Designing a minibinder for a DNA alkylation repair enzyme

The target is a DNA alkylation repair enzyme from Christiangramia, possibly just one domain of it. Its site is a mostly helical surface that mixes charged, aromatic and aliphatic side chains.

Target sequence: MSKNDKSEIKIELDSVFKTDQKYRRMLQDTVDKYGWNSPQIEDLWKRQSKLDSINLIKVLKIIKKINTYPGDSIVGYPTRKAAFFVLQHAPDSIQDQYLPMIIKASKNGQLDEDLAAMYHDRYLMHRGLPQIYGSQFLIKTKKDSITGKEEKVFELYKIKDTSKVDSLRRMVGLIPLKEYKRINNIQEKK

The starting binder, 65 residues long: MKKYSKEETIKLATKFLRELLKDEDKIQVAIKLIENDIDKFDKEFTEEEIKELAEEAVFQLGFSI

The predicted pose of the binder on its target:
Amino acid sequence: MSKNDKSEIKIELDSVFKTDQKYRRMLQDTVDKYGWNSPQIEDLWKRQSKLDSINLIKVLKIIKKINTYPGDSIVGYPTRKAAFFVLQHAPDSIQDQYLPMIIKASKNGQLDEDLAAMYHDRYLMHRGLPQIYGSQFLIKTKKDSITGKEEKVFELYKIKDTSKVDSLRRMVGLIPLKEYKRINNIQEKK
Amino acid sequence: MKKYSKEETIKLATKFLRELLKDEDKIQVAIKLIENDIDKFDKEFTEEEIKELAEEAVFQLGFSI
Repeated sequence: MSKNDKSEIKIELDSVFKTDQKYRRMLQDTVDKYGWNSPQIEDLWKRQSKLDSINLIKVLKIIKKINTYPGDSIVGYPTRKAAFFVLQHAPDSIQDQYLPMIIKASKNGQLDEDLAAMYHDRYLMHRGLPQIYGSQFLIKTKKDSITGKEEKVFELYKIKDTSKVDSLRRMVGLIPLKEYKRINNIQEKK
Repeated sequence: MKKYSKEETIKLATKFLRELLKDEDKIQVAIKLIENDIDKFDKEFTEEEIKELAEEAVFQLGFSI
């Protein structure tokens, strides 16, 4: 692959990552200001969803052209992560289709191991199977029994082997599960 | 384009994190994630790349839904 081809791919993927994150990075401020069930949050996700669709077309075209994950050897760090984020935000069936490519890219040092671990867990969740690394959670709406207010609750998705999960997380560079749950306010299922 | 040393990268990334996050506890966790990433690489980063490091650290904290 020519130096110019790699440069063009890097430029496009840097642009794609910016638009992938454009409205996502506004989420916390918008929630703080307007609440989870606000028209402003709904509008934010509507705008981001349009960008996600556009980005997916661009990433799939690149993957088809080069017949591999556009990883570190092609675009370097941190750009190697861009295609991953777009695929992670794709419809479930497309995400699942690309799992073998993501796993291979990680094993070959082309993609970060923590990201590949999160992608693998999401694949397992889509199939109703227990996750390996504890990276995935369910979003539930919970109604306060006294006030009647509805709020979003993040509930940890079932884990295959809770006794091994932290050693597995350490191996792939994920923070300890307890810390992850604490900073994201992720609840345990009973 | 200007390149930043590892120490300068952490300082600038922290500035970007404070623009993205209000929770100091989350900021400190994100700083550690960036420090670990920087330590893995023998390269200097541009300002735009440092902004991307900060944004990715926020993503890894669980805001990717």

However plausible they look, all the structures and binding effects here are computed, not measured. Each mutant carries one or two replacements in the binder and is compared with the baseline, the best design so far. The first baseline is the starting binder, which cannot be placed reliably on the target.

What happens with D37M in the binder's second helix and L61S in its third? Predicted affinity falls. One replacement removes a charge and the other a hydrophobic side chain, but neither design docks convincingly, so contacts offer no explanation.

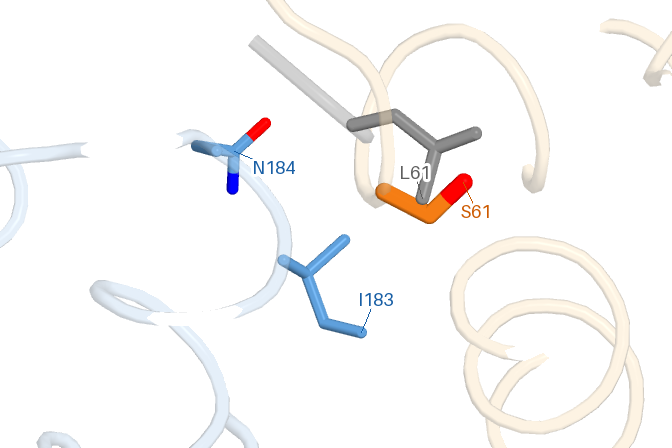
L61S near target I183 and N184, with the old side chain in gray, the new one in orange and target residues in blue. In every panel, a dashed line is a polar contact in that particular model; the description keeps to bonds found in a majority of the models.

How does F41L, in the loop between those helices, fare? The score is about level. The leucine rests against target Y77, but swapping a ring for a smaller nonpolar group brings no clear gain, and F41 stays.

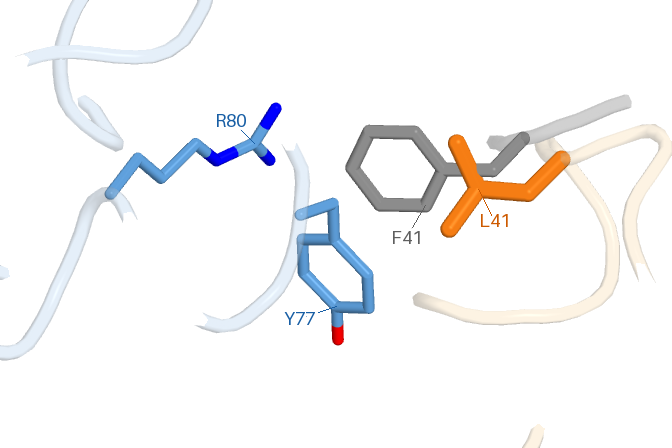
F41L with target Y77 and R80.

What about K22F, in the loop before the second helix, with D25N in that helix? This mutant is inferior by the score and is dropped. Two charges disappear, but without a dependable pose the loss cannot be traced to either.

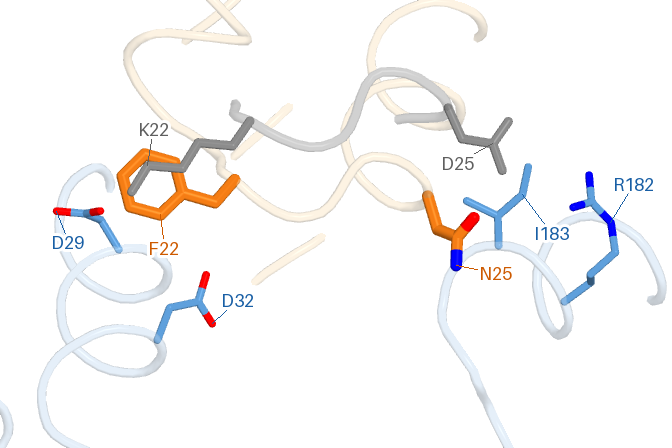
K22F and D25N with target D29, D32, R182 and I183.

Do K26R in the second helix and F41Y in the loop make a difference? Predicted affinity holds about steady. The first keeps a positive charge and the second an aromatic ring. The binder's placement remains uncertain, and neither is kept.

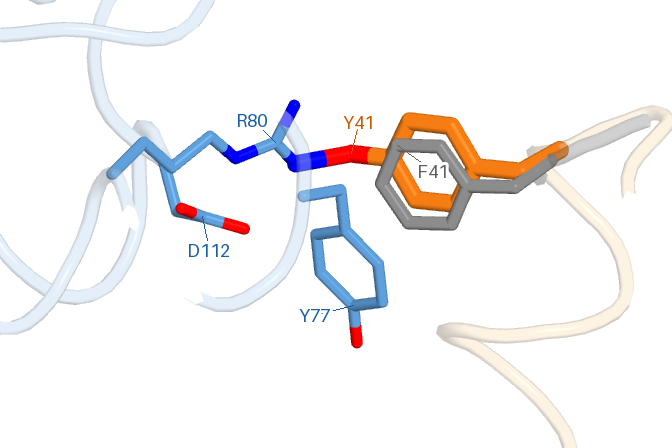
F41Y with target Y77, R80 and D112.

What does E56Q do in the third helix? Predicted affinity rises, and the mutant becomes the baseline. The binder now has a defined pose, with Q56 lying against target F17, K81 and F85 and hydrogen bonding to the backbone of target P78. Glutamine's amide can donate a hydrogen bond to a backbone carbonyl, which a charged glutamate cannot. A neutral group probably also suits the aromatic neighbors.

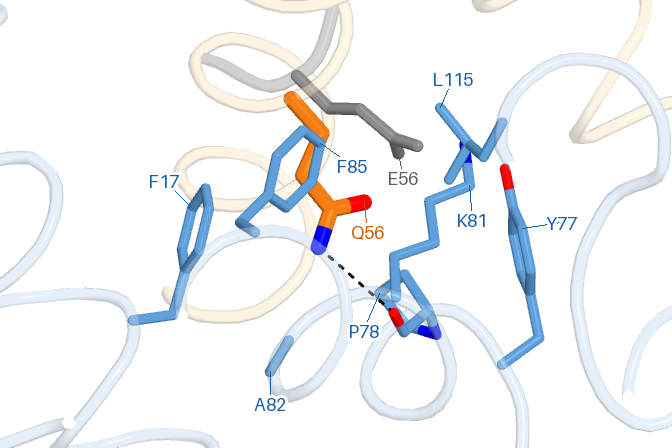
E56Q among target F17, P78, K81 and F85.

How does the binder respond to D37L together with E49V, in the third helix? Predicted affinity falls sharply, and the pose becomes unreliable. In the baseline, D37 hydrogen bonds to target Y77 and forms a salt bridge with target K81, while E49 pairs with target K10 and touches P78. Nonpolar side chains can make neither salt bridge, a likely reason for the loss. Both acids stay.

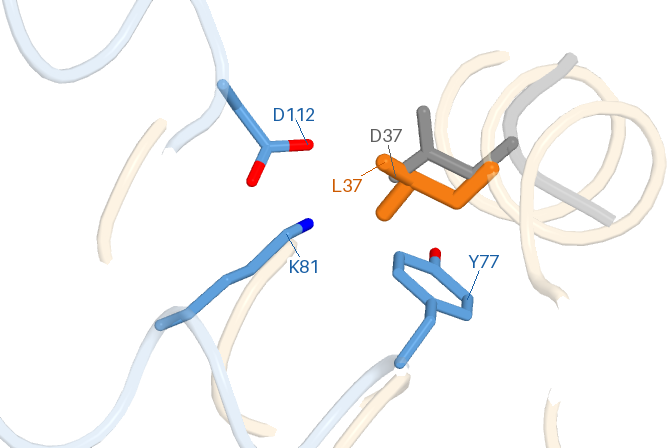
D37L, laid onto the earlier design's pose, with target Y77, K81 and D112.

What comes of F45R in the loop and F59V in the third helix? The mutant is far inferior by the score and has no settled placement. Binder F45 had rested on target Y77 and P78, and F59 on target F84, F85, Q88 and H89. A charge at the first spot or a short side chain at the second could spoil that packing, and this mutant cannot tell us which.

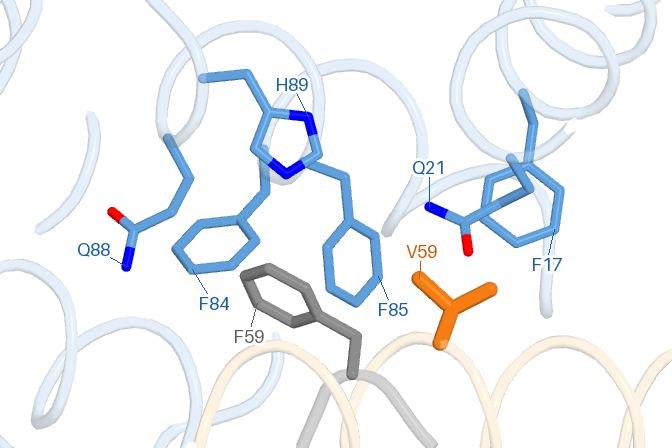
F59V with target F84, F85, Q88 and H89.

And the two loop replacements K22S and F45Y? Predicted affinity falls a long way, and the docking is again uncertain. Binder K22 only grazed target D29, whereas F45 sat against target Y77 and P78. Tyrosine's extra hydroxyl may fit poorly there, though the lost lysine could also matter. Neither is carried forward.

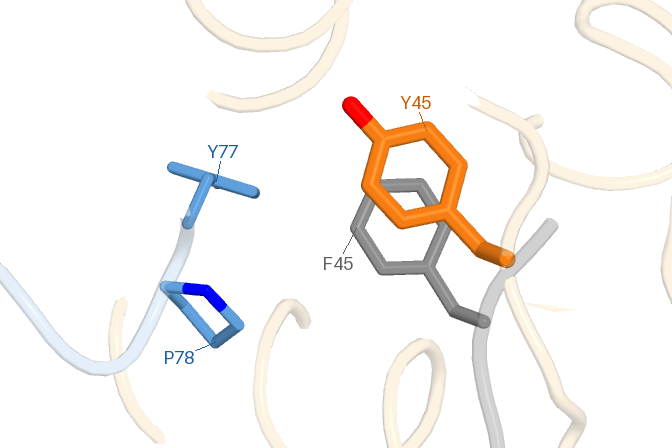
F45Y with target Y77 and P78.

What does D37A do by itself? Predicted affinity falls and the pose is no longer dependable, so D37 stays. Alanine relieves a like-charge approach to target D112, but gives up the hydrogen bond to Y77 and the salt bridge to K81. With only one replacement involved, we can infer that the aspartate's contacts outweigh its repulsion.

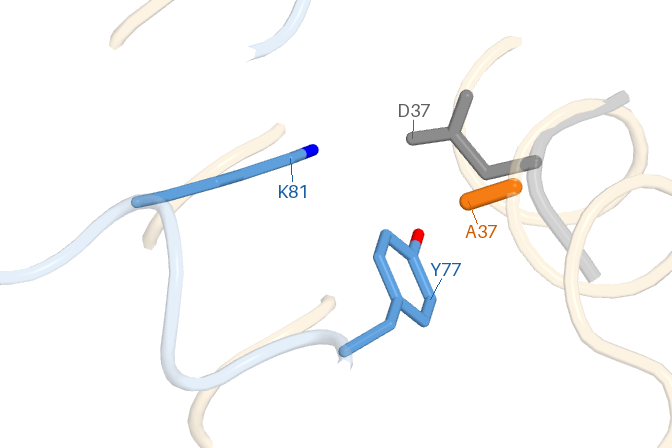
D37A, laid onto the earlier design's pose, with target Y77 and K81.

How do K51Y and F59M, both in the third helix, compare? The mutant is far superior by the score and takes over as the baseline. Binder K51 had placed a positive charge near target R25, which the neutral tyrosine merely brushes. M59 keeps the old contact with target F85 but reaches Q21 and R24 in place of F84, Q88 and H89. Elsewhere, binder V29 gains contact with target E179 and binder E52 with target P78, while binder L20 leaves target R25. Less repulsion and a more flexible side chain may both help, but their shares are unknown.

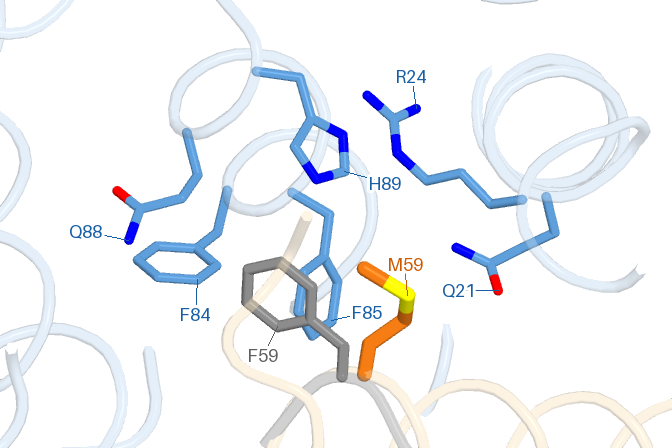
F59M with target Q21, R24, F84 and F85.

What follows from F45V in the loop and L53F in the third helix? Predicted affinity falls steeply, and both are discarded. Binder F45 had leaned on target Y77, and L53 on target Y77 and P78, but the mutant has no trustworthy pose. Shrinking one side chain may leave a gap, and enlarging the other may crowd the patch.

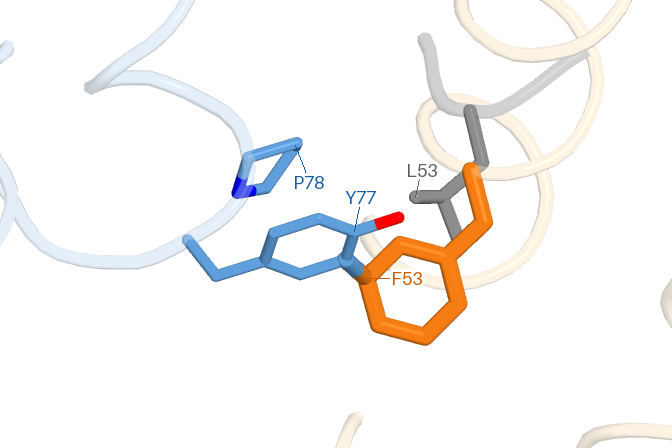
L53F with target Y77 and P78.

Where does Q56K lead when paired with S64T in the binder's tail? To a large fall in predicted affinity, and no clear pose. Binder S64 hardly reached target H89 and R122, so suspicion rests more on Q56K, which would swap the well-placed amide for a positive charge beside target K81. The baseline stands.

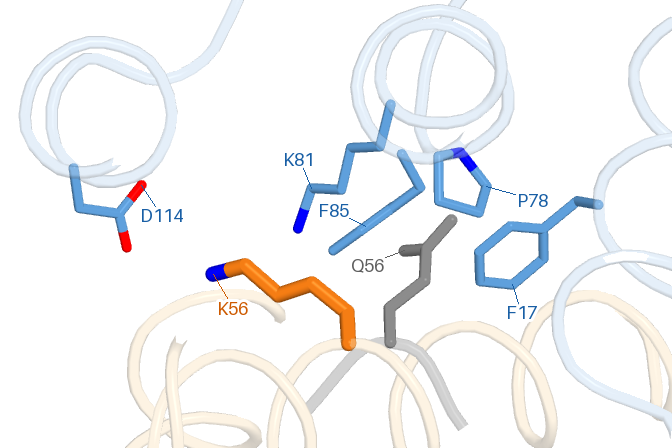
Q56K with target F17, P78, K81 and F85.

What about D37V with E49M? The score is far inferior, and the binder loses its defined placement. Valine cannot reproduce the polar links from D37 to target Y77 and K81, which agrees with the alanine result. Binder E49 only rested against target P78 in this baseline, so the cost of its replacement is harder to judge.

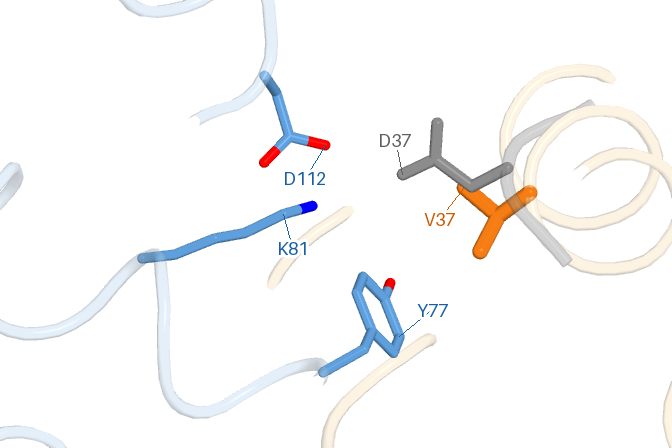
D37V with target Y77, K81 and D112.

How do E48D and L53V, each shortening a side chain in the third helix, turn out? Predicted affinity rises, and both join the baseline. Binder E48 had no lasting partner, but D48 forms a salt bridge with target K18. V53 keeps leucine's contacts with target Y77 and P78. Binder E49 also regains its salt bridge to target K10, and binder F63 meets target I183, although V29 loses target E179 and D37 its hydrogen bond to target Y77. The added charge pairs plausibly explain the gain, but neither replacement is tested alone.

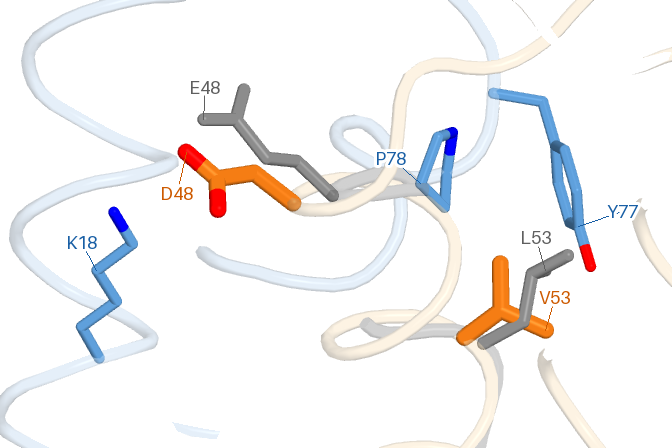
L53V and E48D with target K18, Y77 and P78.

What if Q56E restores the original glutamate? The mutant is inferior by the score, so Q56 stays. E56 still lies against target F17, P78, K81 and F85, but the hydrogen bond to the P78 backbone is gone. Since the packing survives, the amide's ability to donate that bond seems to be what counts.

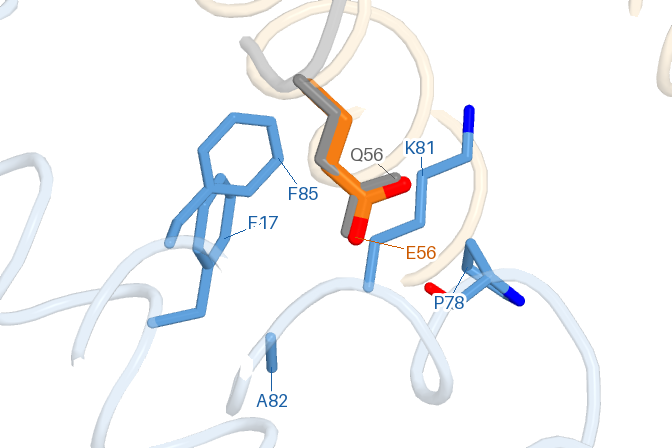
Q56E among target F17, P78, K81 and F85.

What is the effect of V29K in the second helix with E49L? Predicted affinity falls heavily, leaving no reliable pose, and both are dropped. Binder V29 had made a nonpolar contact with target I183, a poor partner for a charge. Leucine at 49 cannot keep the salt bridge to target K10. Either change could be responsible.

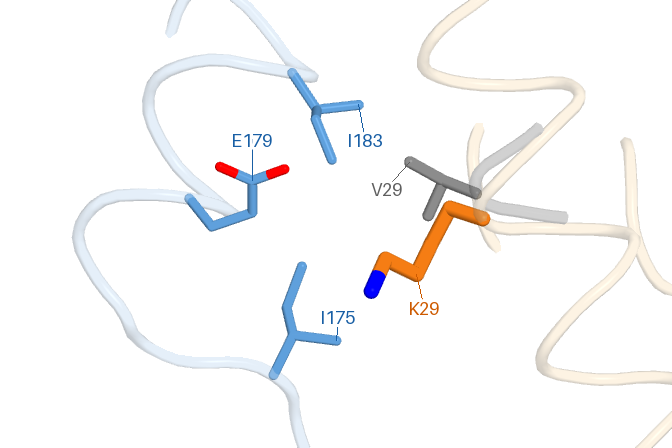
V29K with target I175, E179 and I183.

Does Q56E behave differently alongside L61I? Predicted affinity again falls, and the baseline is unchanged. E56 once more lacks the bond to target P78. Binder I61 keeps leucine's hydrogen bond to target N184, as expected for a bond made through the backbone. Binder V29 picks up target I175, while F63 loses target I183 and N184. Q56E may well account for the decline.

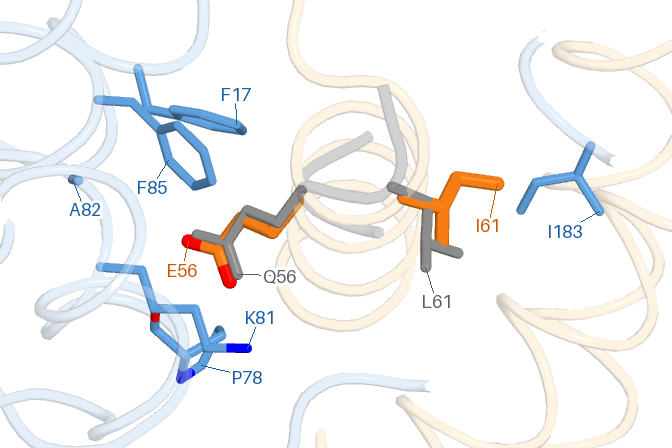
Q56E and L61I with target F17, P78, K81, F85 and I183.

What happens with E55R in the third helix and I65F at the binder's end? This mutant is inferior by the score and is set aside. R55 gives up a salt bridge with target R25, while adding a hydrogen bond to target Q21 and contact with F85. F65 keeps target L27 and W36, adds R24 and W45, and bonds through its backbone to H89. The pose shifts, creating contacts elsewhere but separating binder V29, D37 and Q56 from target I183, Y77 and F17, respectively. The new contacts apparently do not repay the lost ones.

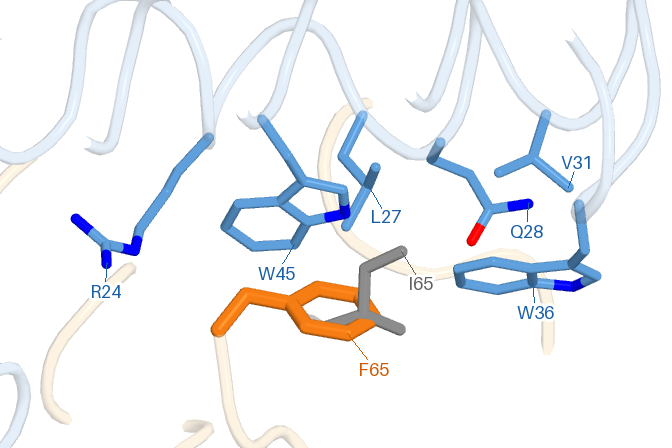
I65F with target R24, L27, W36 and W45.

The best design overall carries E48D, K51Y, L53V, E56Q and F59M, all in the third helix. It is far superior to the start by the score, and its interface is predicted with confidence.

Its sequence: MKKYSKEETIKLATKFLRELLKDEDKIQVAIKLIENDIDKFDKEFTEDEIYEVAEQAVMQLGFSI

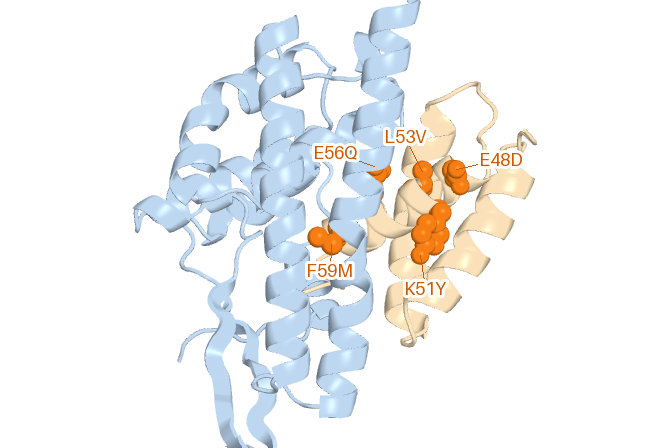
The final complex, with the target in pale blue, the binder in pale orange and side chains that differ from the start as orange spheres.

The predictions favor a binder that lays a helix across target F17, P78 and F85. The firmest preferences, each backed by a single replacement, are glutamine at binder position 56, bonding to the target's P78 backbone, and aspartate at 37, pairing with target K81.

With less certainty, they favor nonpolar cover for target Y77 and P78, from phenylalanine at binder position 45 and a compact side chain at 53. Methionine at 59 suits target Q21, R24 and F85, and valine at 29 suits target I183. Acids at 48, 49 and 55 meet target K18, K10 and R25, with a neutral residue at 51.

The predictions argue against a charge at binder position 56 or a nonpolar residue at 37. Paired replacements also caution against removing the acid at 49, altering F45, adding bulk at 53, or placing positive charge near target R25.